# Side-chain substitutions in a minibinder against ribonuclease VapC

The target is ribonuclease VapC from Actinomycetota.

Target sequence: MRVVLDTSVLIDGLSEPVDAEFAISTISLAELHFGVLMAKAPEIRAARLRRLAVLERAFEALPVTDAIARTYGAIAATVAAAGRQPRARSFDLVIAATAATHEAVLYTRNPKDFVHLNDFVEIVAV

Starting binder sequence: SGRKPWLRIGLTREEWDEVLRLIREAARRGGNPDISINELQQLALLFWLDAKSSRATGPYREQVERFRA

Structure prediction before any mutation:
Amino acid sequence: MRVVLDTSVLIDGLSEPVDAEFAISTISLAELHFGVLMAKAPEIRAARLRRLAVLERAFEALPVTDAIARTYGAIAATVAAAGRQPRARSFDLVIAATAATHEAVLYTRNPKDFVHLNDFVEIVAV
Amino acid sequence: SGRKPWLRIGLTREEWDEVLRLIREAARRGGNPDISINELQQLALLFWLDAKSSRATGPYREQVERFRA
């Protein structure tokens, strides 16, 4: 089983052991880099930087390819048709498109951020 | 081997529980005896990823090295 971890799982971890192949998106690295720079205190910044260093050493993050861009377009159109603003969650939707394109399950701590995507990708709350 | 796009994490329940125990013990010795389960879960993934590397660099690197042995 292949699993893409969304950014919330990289921040909050897993509550249970999982036997799977894991990947992360380059978009999650972007969000984590932003979080390092936005840290409210030096000790928080240092902890976030250490986390980011472990993740970057462990993973070669999945890039946003042309195929993922096409899948994002379909996902964003579906979100818009459901009356939501896809640009409010664009990074989450690119991560979902990454999982969909790789035929992987998406793990998240925030399943409410991924409503209406059932036709594209399996969303698992962890 | 080196960095990969897809990383297998084949952690049993027993191994998971041992990781949490090692982090909790290290936190106690380091002056944080009241570490929460949420903080333990945050650190457990990093601990495991650090254990897969050739050299641990995370906050519990000594415990990671003992776990790998």

Every structure and binding outcome described here comes from computational prediction, not from measurement.

## L49I

L49, in the binder's second helix, rests against target A58 and F59. What L49I produces is tighter predicted binding, and the variant becomes the incumbent. Isoleucine keeps target F59 and trades A58 for V54 and L55, while binder K4 gains a backbone hydrogen bond to target A58. Its shape probably fits this apolar patch better than leucine's.

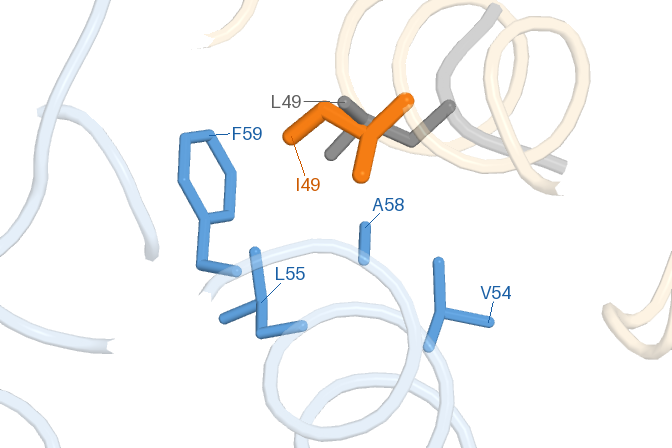
L49I beside target V54, L55, A58 and F59, with the old side chain gray, the new one orange and target residues blue. Only one of the repeated predictions is pictured each time, with dashes for its possible hydrogen bonds; some don't hold up in repeat predictions, and the text doesn't count them.

## I9R/I49L

Binder strand residue I9 pairs its backbone with target A20 and touches F22; binder I49 meets target V54, L55 and F59. Once I9R/I49L is introduced, binding is expected to decrease relative to the incumbent. Arginine preserves the contacts at position 9, but binder R8 loses its salt bridge to target D19. Restoring the less favored leucine may suffice to explain the decline.

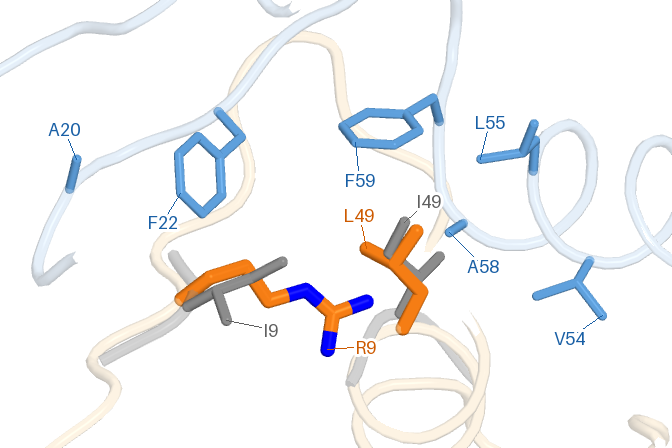
I9R/I49L with target A20, F22, V54, L55, A58 and F59.

## Q42S/L45Q

In the binder's second helix, Q42 touches target D12, and L45 touches target V9 and G13. The predicted consequence of Q42S/L45Q for complex formation is a loss. Both new residues hydrogen-bond to the target backbone, but binder Q41 loses its bond to target R109. The new bonds may not repay the cost of desolvating polar groups.

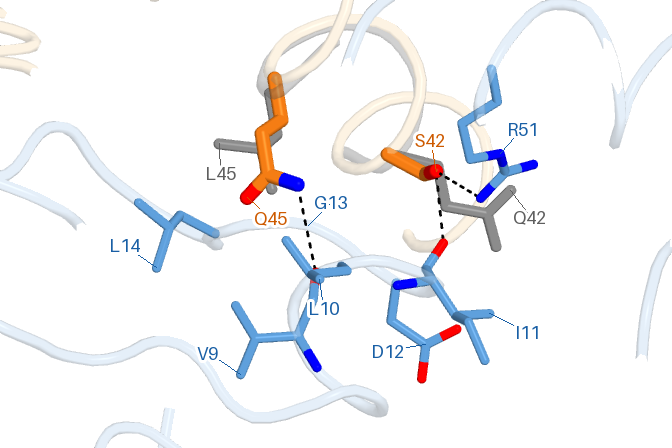
Q42S/L45Q against target V9 through L14 and R51.

## L11T/S53G

Binder loop residue L11 grazes target P17 and V18, and S53, in the binder's second helix, grazes target A58. With L11T/S53G, modelled association improves greatly, and both substitutions are carried forward. Threonine only brushes target P17, and glycine makes no lasting contact, so the contacts do not explain the gain.

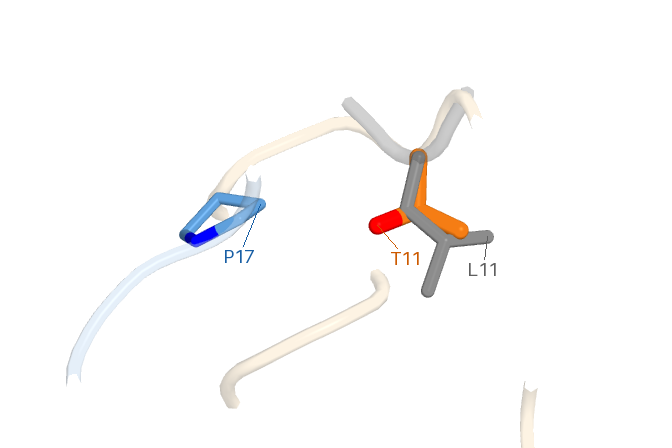
L11T near target P17.

## E39Y/F67M

E39, in the binder's second helix, forms a salt bridge with target R51; F67, in its third, touches target V54. The computed verdict on E39Y/F67M is strongly destabilizing for binding. Neither replacement holds a steady contact. Losing the charge pair, the aromatic packing or both probably outweighs the contacts gained elsewhere.

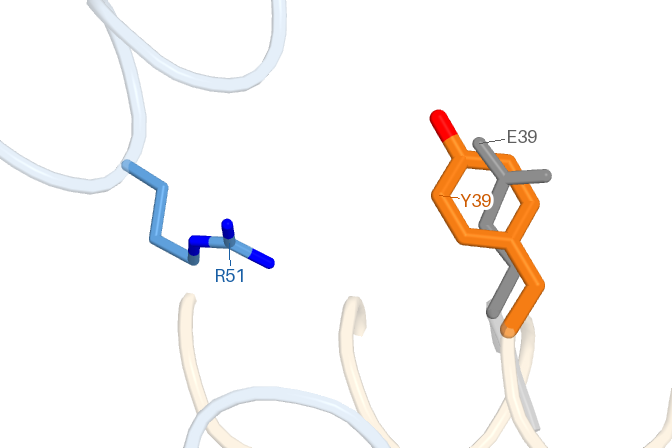
E39Y near target R51.

## W16R/A69Q

W16, in the binder's first helix, lies against target L14, E16 and P17; the binder's terminal A69 skims target R50, R51 and V54. What W16R/A69Q produces is far weaker predicted binding. The binder can no longer be placed reliably. Removing tryptophan's broad surface from the target loop is the likelier cause, though it is not tested alone.

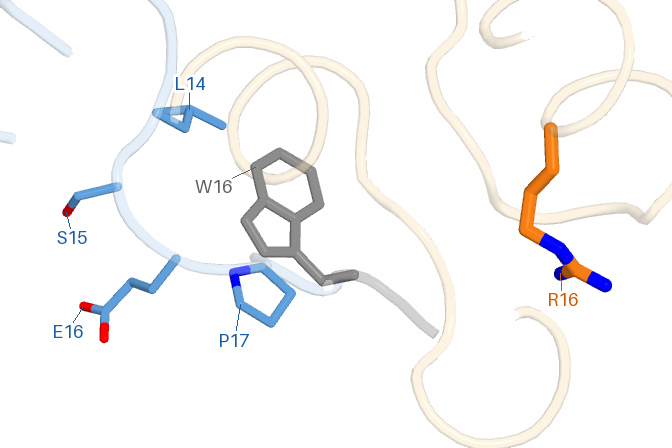
W16R laid onto the earlier design's pose, with target L14 through P17.

## G10S

Binder loop residue G10 lightly touches target V18 and D19. Once G10S is made, binding is expected to stay level with the incumbent, which is retained. Serine hydrogen-bonds to target D19, and binder T11 gains a backbone bond to target V18. Such bonds may merely replace those made with water.

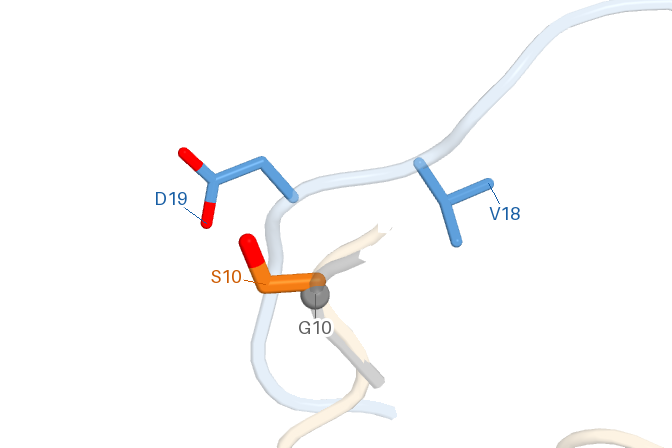
G10S beside target V18 and D19.

## K4V/I9V/R68M

Binder loop residue K4 makes backbone hydrogen bonds with target A58 and E60. Binder I9 engages target A20 and F22, and R68, in the binder's third helix, grazes target R50. For complex formation, K4V/I9V/R68M brings a predicted gain and becomes the incumbent. Both valines preserve the earlier contacts, while methionine has no steady partner. The contacts leave the gain unexplained, and no single substitution can be credited.

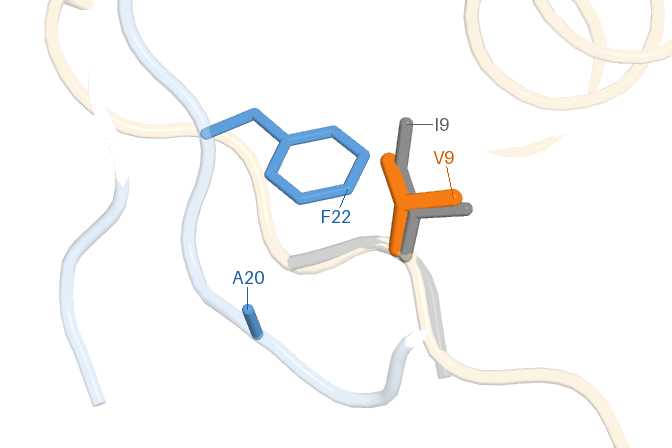
I9V beside target A20 and F22.

## N38W

N38, in the binder's second helix, touches target D12 and hydrogen-bonds to R109. With N38W, predicted association seems to hold, and the incumbent stays. Tryptophan keeps the contact with target D12 but drops the hydrogen bond, suggesting that this bond is dispensable.

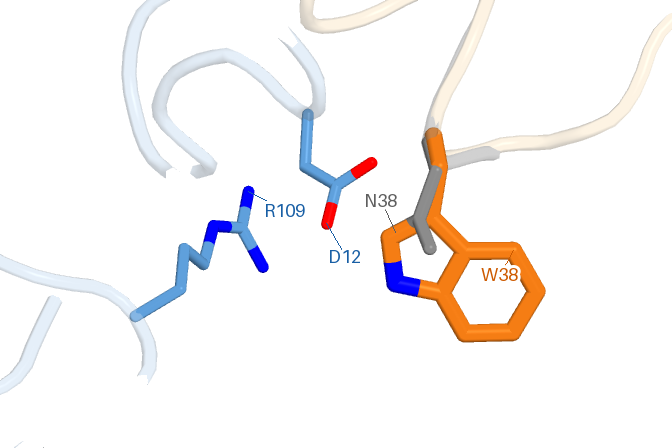
N38W with target D12 and R109.

## Q41Y

Binder Q41, one helical turn along, lies on target G13, L14 and S15 and hydrogen-bonds to R109. The computed verdict on Q41Y is neutral for binding. Tyrosine covers the same loop without the hydrogen bond, so packing may be sufficient here.

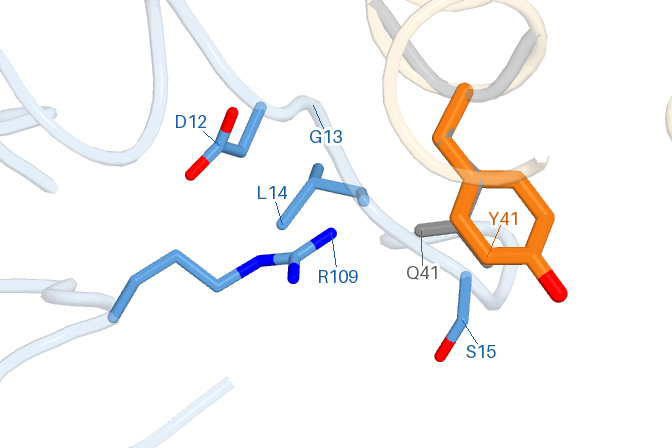
Q41Y with target D12 through S15 and R109.

## R3I/E39W/L45D

Binder loop residue R3 runs along target R57 through E60, binder E39 pairs with target R51, and binder L45 meets target V9 and G13. R3I/E39W/L45D produces much weaker predicted binding. No reliable arrangement of the complex emerges. A lost salt bridge and a carboxylate at an apolar contact are plausible causes, but the three effects cannot be separated.

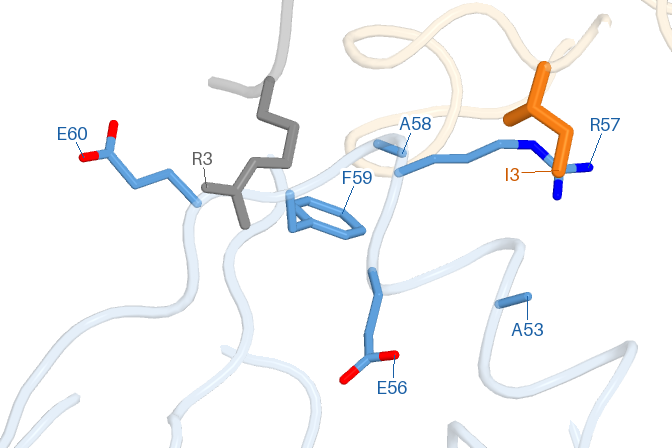
R3I laid onto the earlier design's pose, with target A53 and E56 through E60.

## Q41N/I49F/D50E

Along the binder's second helix, Q41 meets target G13 through S15 and R109, I49 now touches only target F59, and D50 touches target V54 and forms a salt bridge with R57. With Q41N/I49F/D50E in place, binding is expected to match that of the incumbent, which remains. Phenylalanine reaches target L5, F22, L55 and F59, and glutamate keeps the salt bridge. Asparagine retains only target G13 and L14, and binder L45 loses its packing, so gains and losses may cancel.

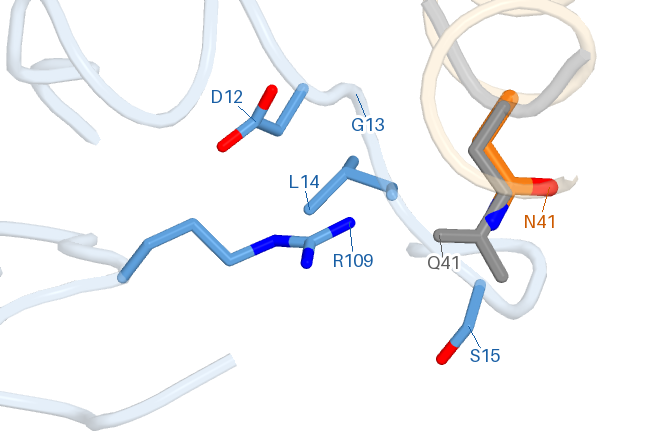
Q41N with target D12 through S15 and R109.

## G10S/K52Y/P59T

Binder G10 skims target V18 and D19, while the binder's helical K52 and loop residue P59 have no persistent target contact. G10S/K52Y/P59T makes no appreciable difference to predicted complex formation. Serine again bonds to target D19, and the other two positions remain unengaged, which probably explains their tolerance.

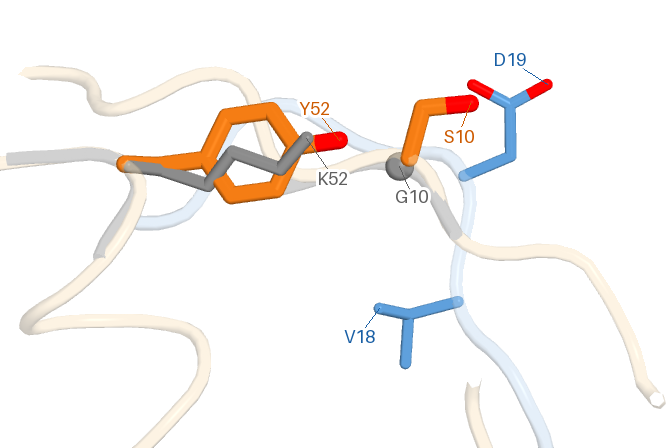
G10S and K52Y shown with target V18 and D19.

## V4P

Binder loop residue V4 bonds through its backbone to target A58 and E60. With V4P, modelled association appears unchanged. Proline, which lacks an amide hydrogen, keeps only the bond to target E60. New hydrogen bonds from binder R3 to the backbone of target E56 and F59 may compensate.

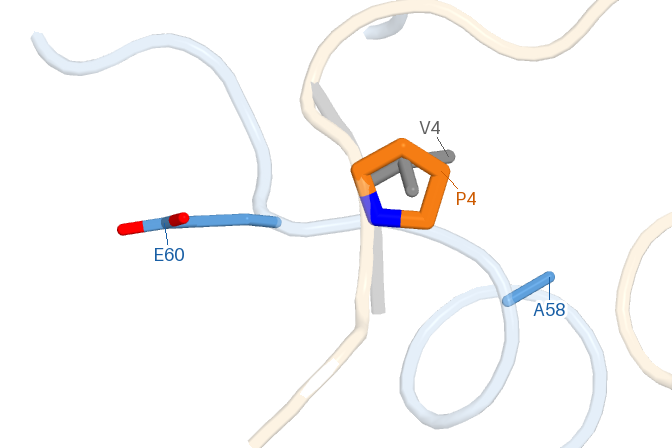
V4P beside target A58 and E60.

## P5L/R8Y

Binder loop residue P5 brushes target F22, A23, F59, E60 and L62; binder strand residue R8 forms a salt bridge with target D19 and touches A20 and E21. P5L/R8Y is predicted to be neutral for binding, leaving the incumbent in place. Leucine settles against target E60 and L62. Tyrosine keeps arginine's packing and hydrogen-bonds to target D19, perhaps standing in for the charge pair.

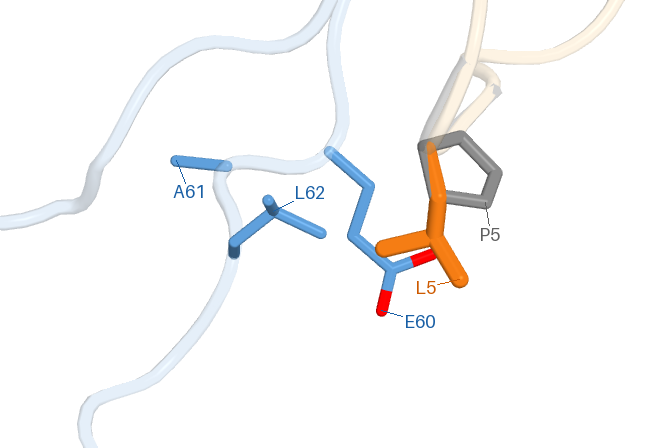
P5L beside target E60, A61 and L62.

## E39P/F67A

Binder E39 pairs with target R51, and binder F67 now only grazes target V54. What E39P/F67A produces is far weaker predicted binding. Proline meets target I11 and D12 instead, alanine skims target V54 and R57, and binder N38 loses its hold on target D12 and R109. The missing salt bridge may be responsible, although either substitution could also disturb the binder's fold.

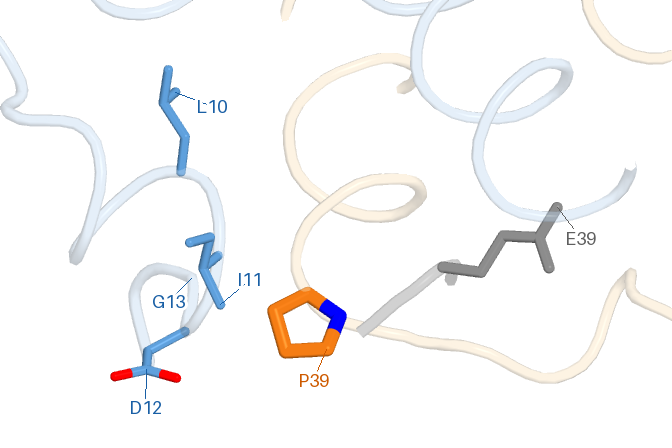
E39P with the old binder laid onto the new pose, beside target L10 through G13.

## What the predictions favor

The best design overall carries K4V/I9V/L11T/L49I/S53G/R68M. Its interface is modelled with confidence, and its predicted binding is far better than that of the start.

Final binder sequence: SGRVPWLRVGTTREEWDEVLRLIREAARRGGNPDISINELQQLALLFWIDAKGSRATGPYREQVERFMA

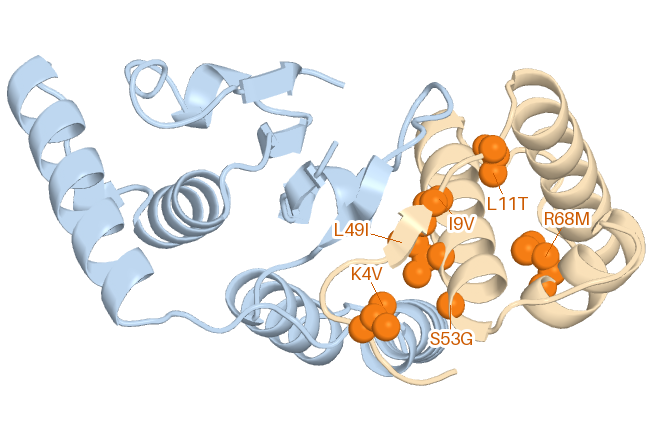
The final complex, with the target pale blue, the binder pale orange and side chains that differ from the start as orange spheres.

The predictions favor an extended binder segment whose backbone, at positions 4, 7 and 9, pairs with target A58, E60, F22 and A20. Binder W6, never varied, lies against a broad surface that includes target F22, L62 and H102. Binder W16 covers target L14, E16 and P17, where a large aromatic side chain appears worth keeping.

On the binder's second helix, the favored design has apolar residues at 45, 46 and 49, with isoleucine preferred to leucine at 49. Binder Q42 supplies hydrogen bonds, and the acidic residues at 39 and 50 face target R51 and R57. Binder positions 38 and 41 tolerate aromatic rings, and T11 with G53 is favored as a pair despite scant contact.

The predictions disfavor variants that make binder position 45 polar or charged, replace W16, or remove E39 and F67 together, although each warning rests on combined substitutions. Extra hydrogen bonds around binder position 10 bring no predicted advantage.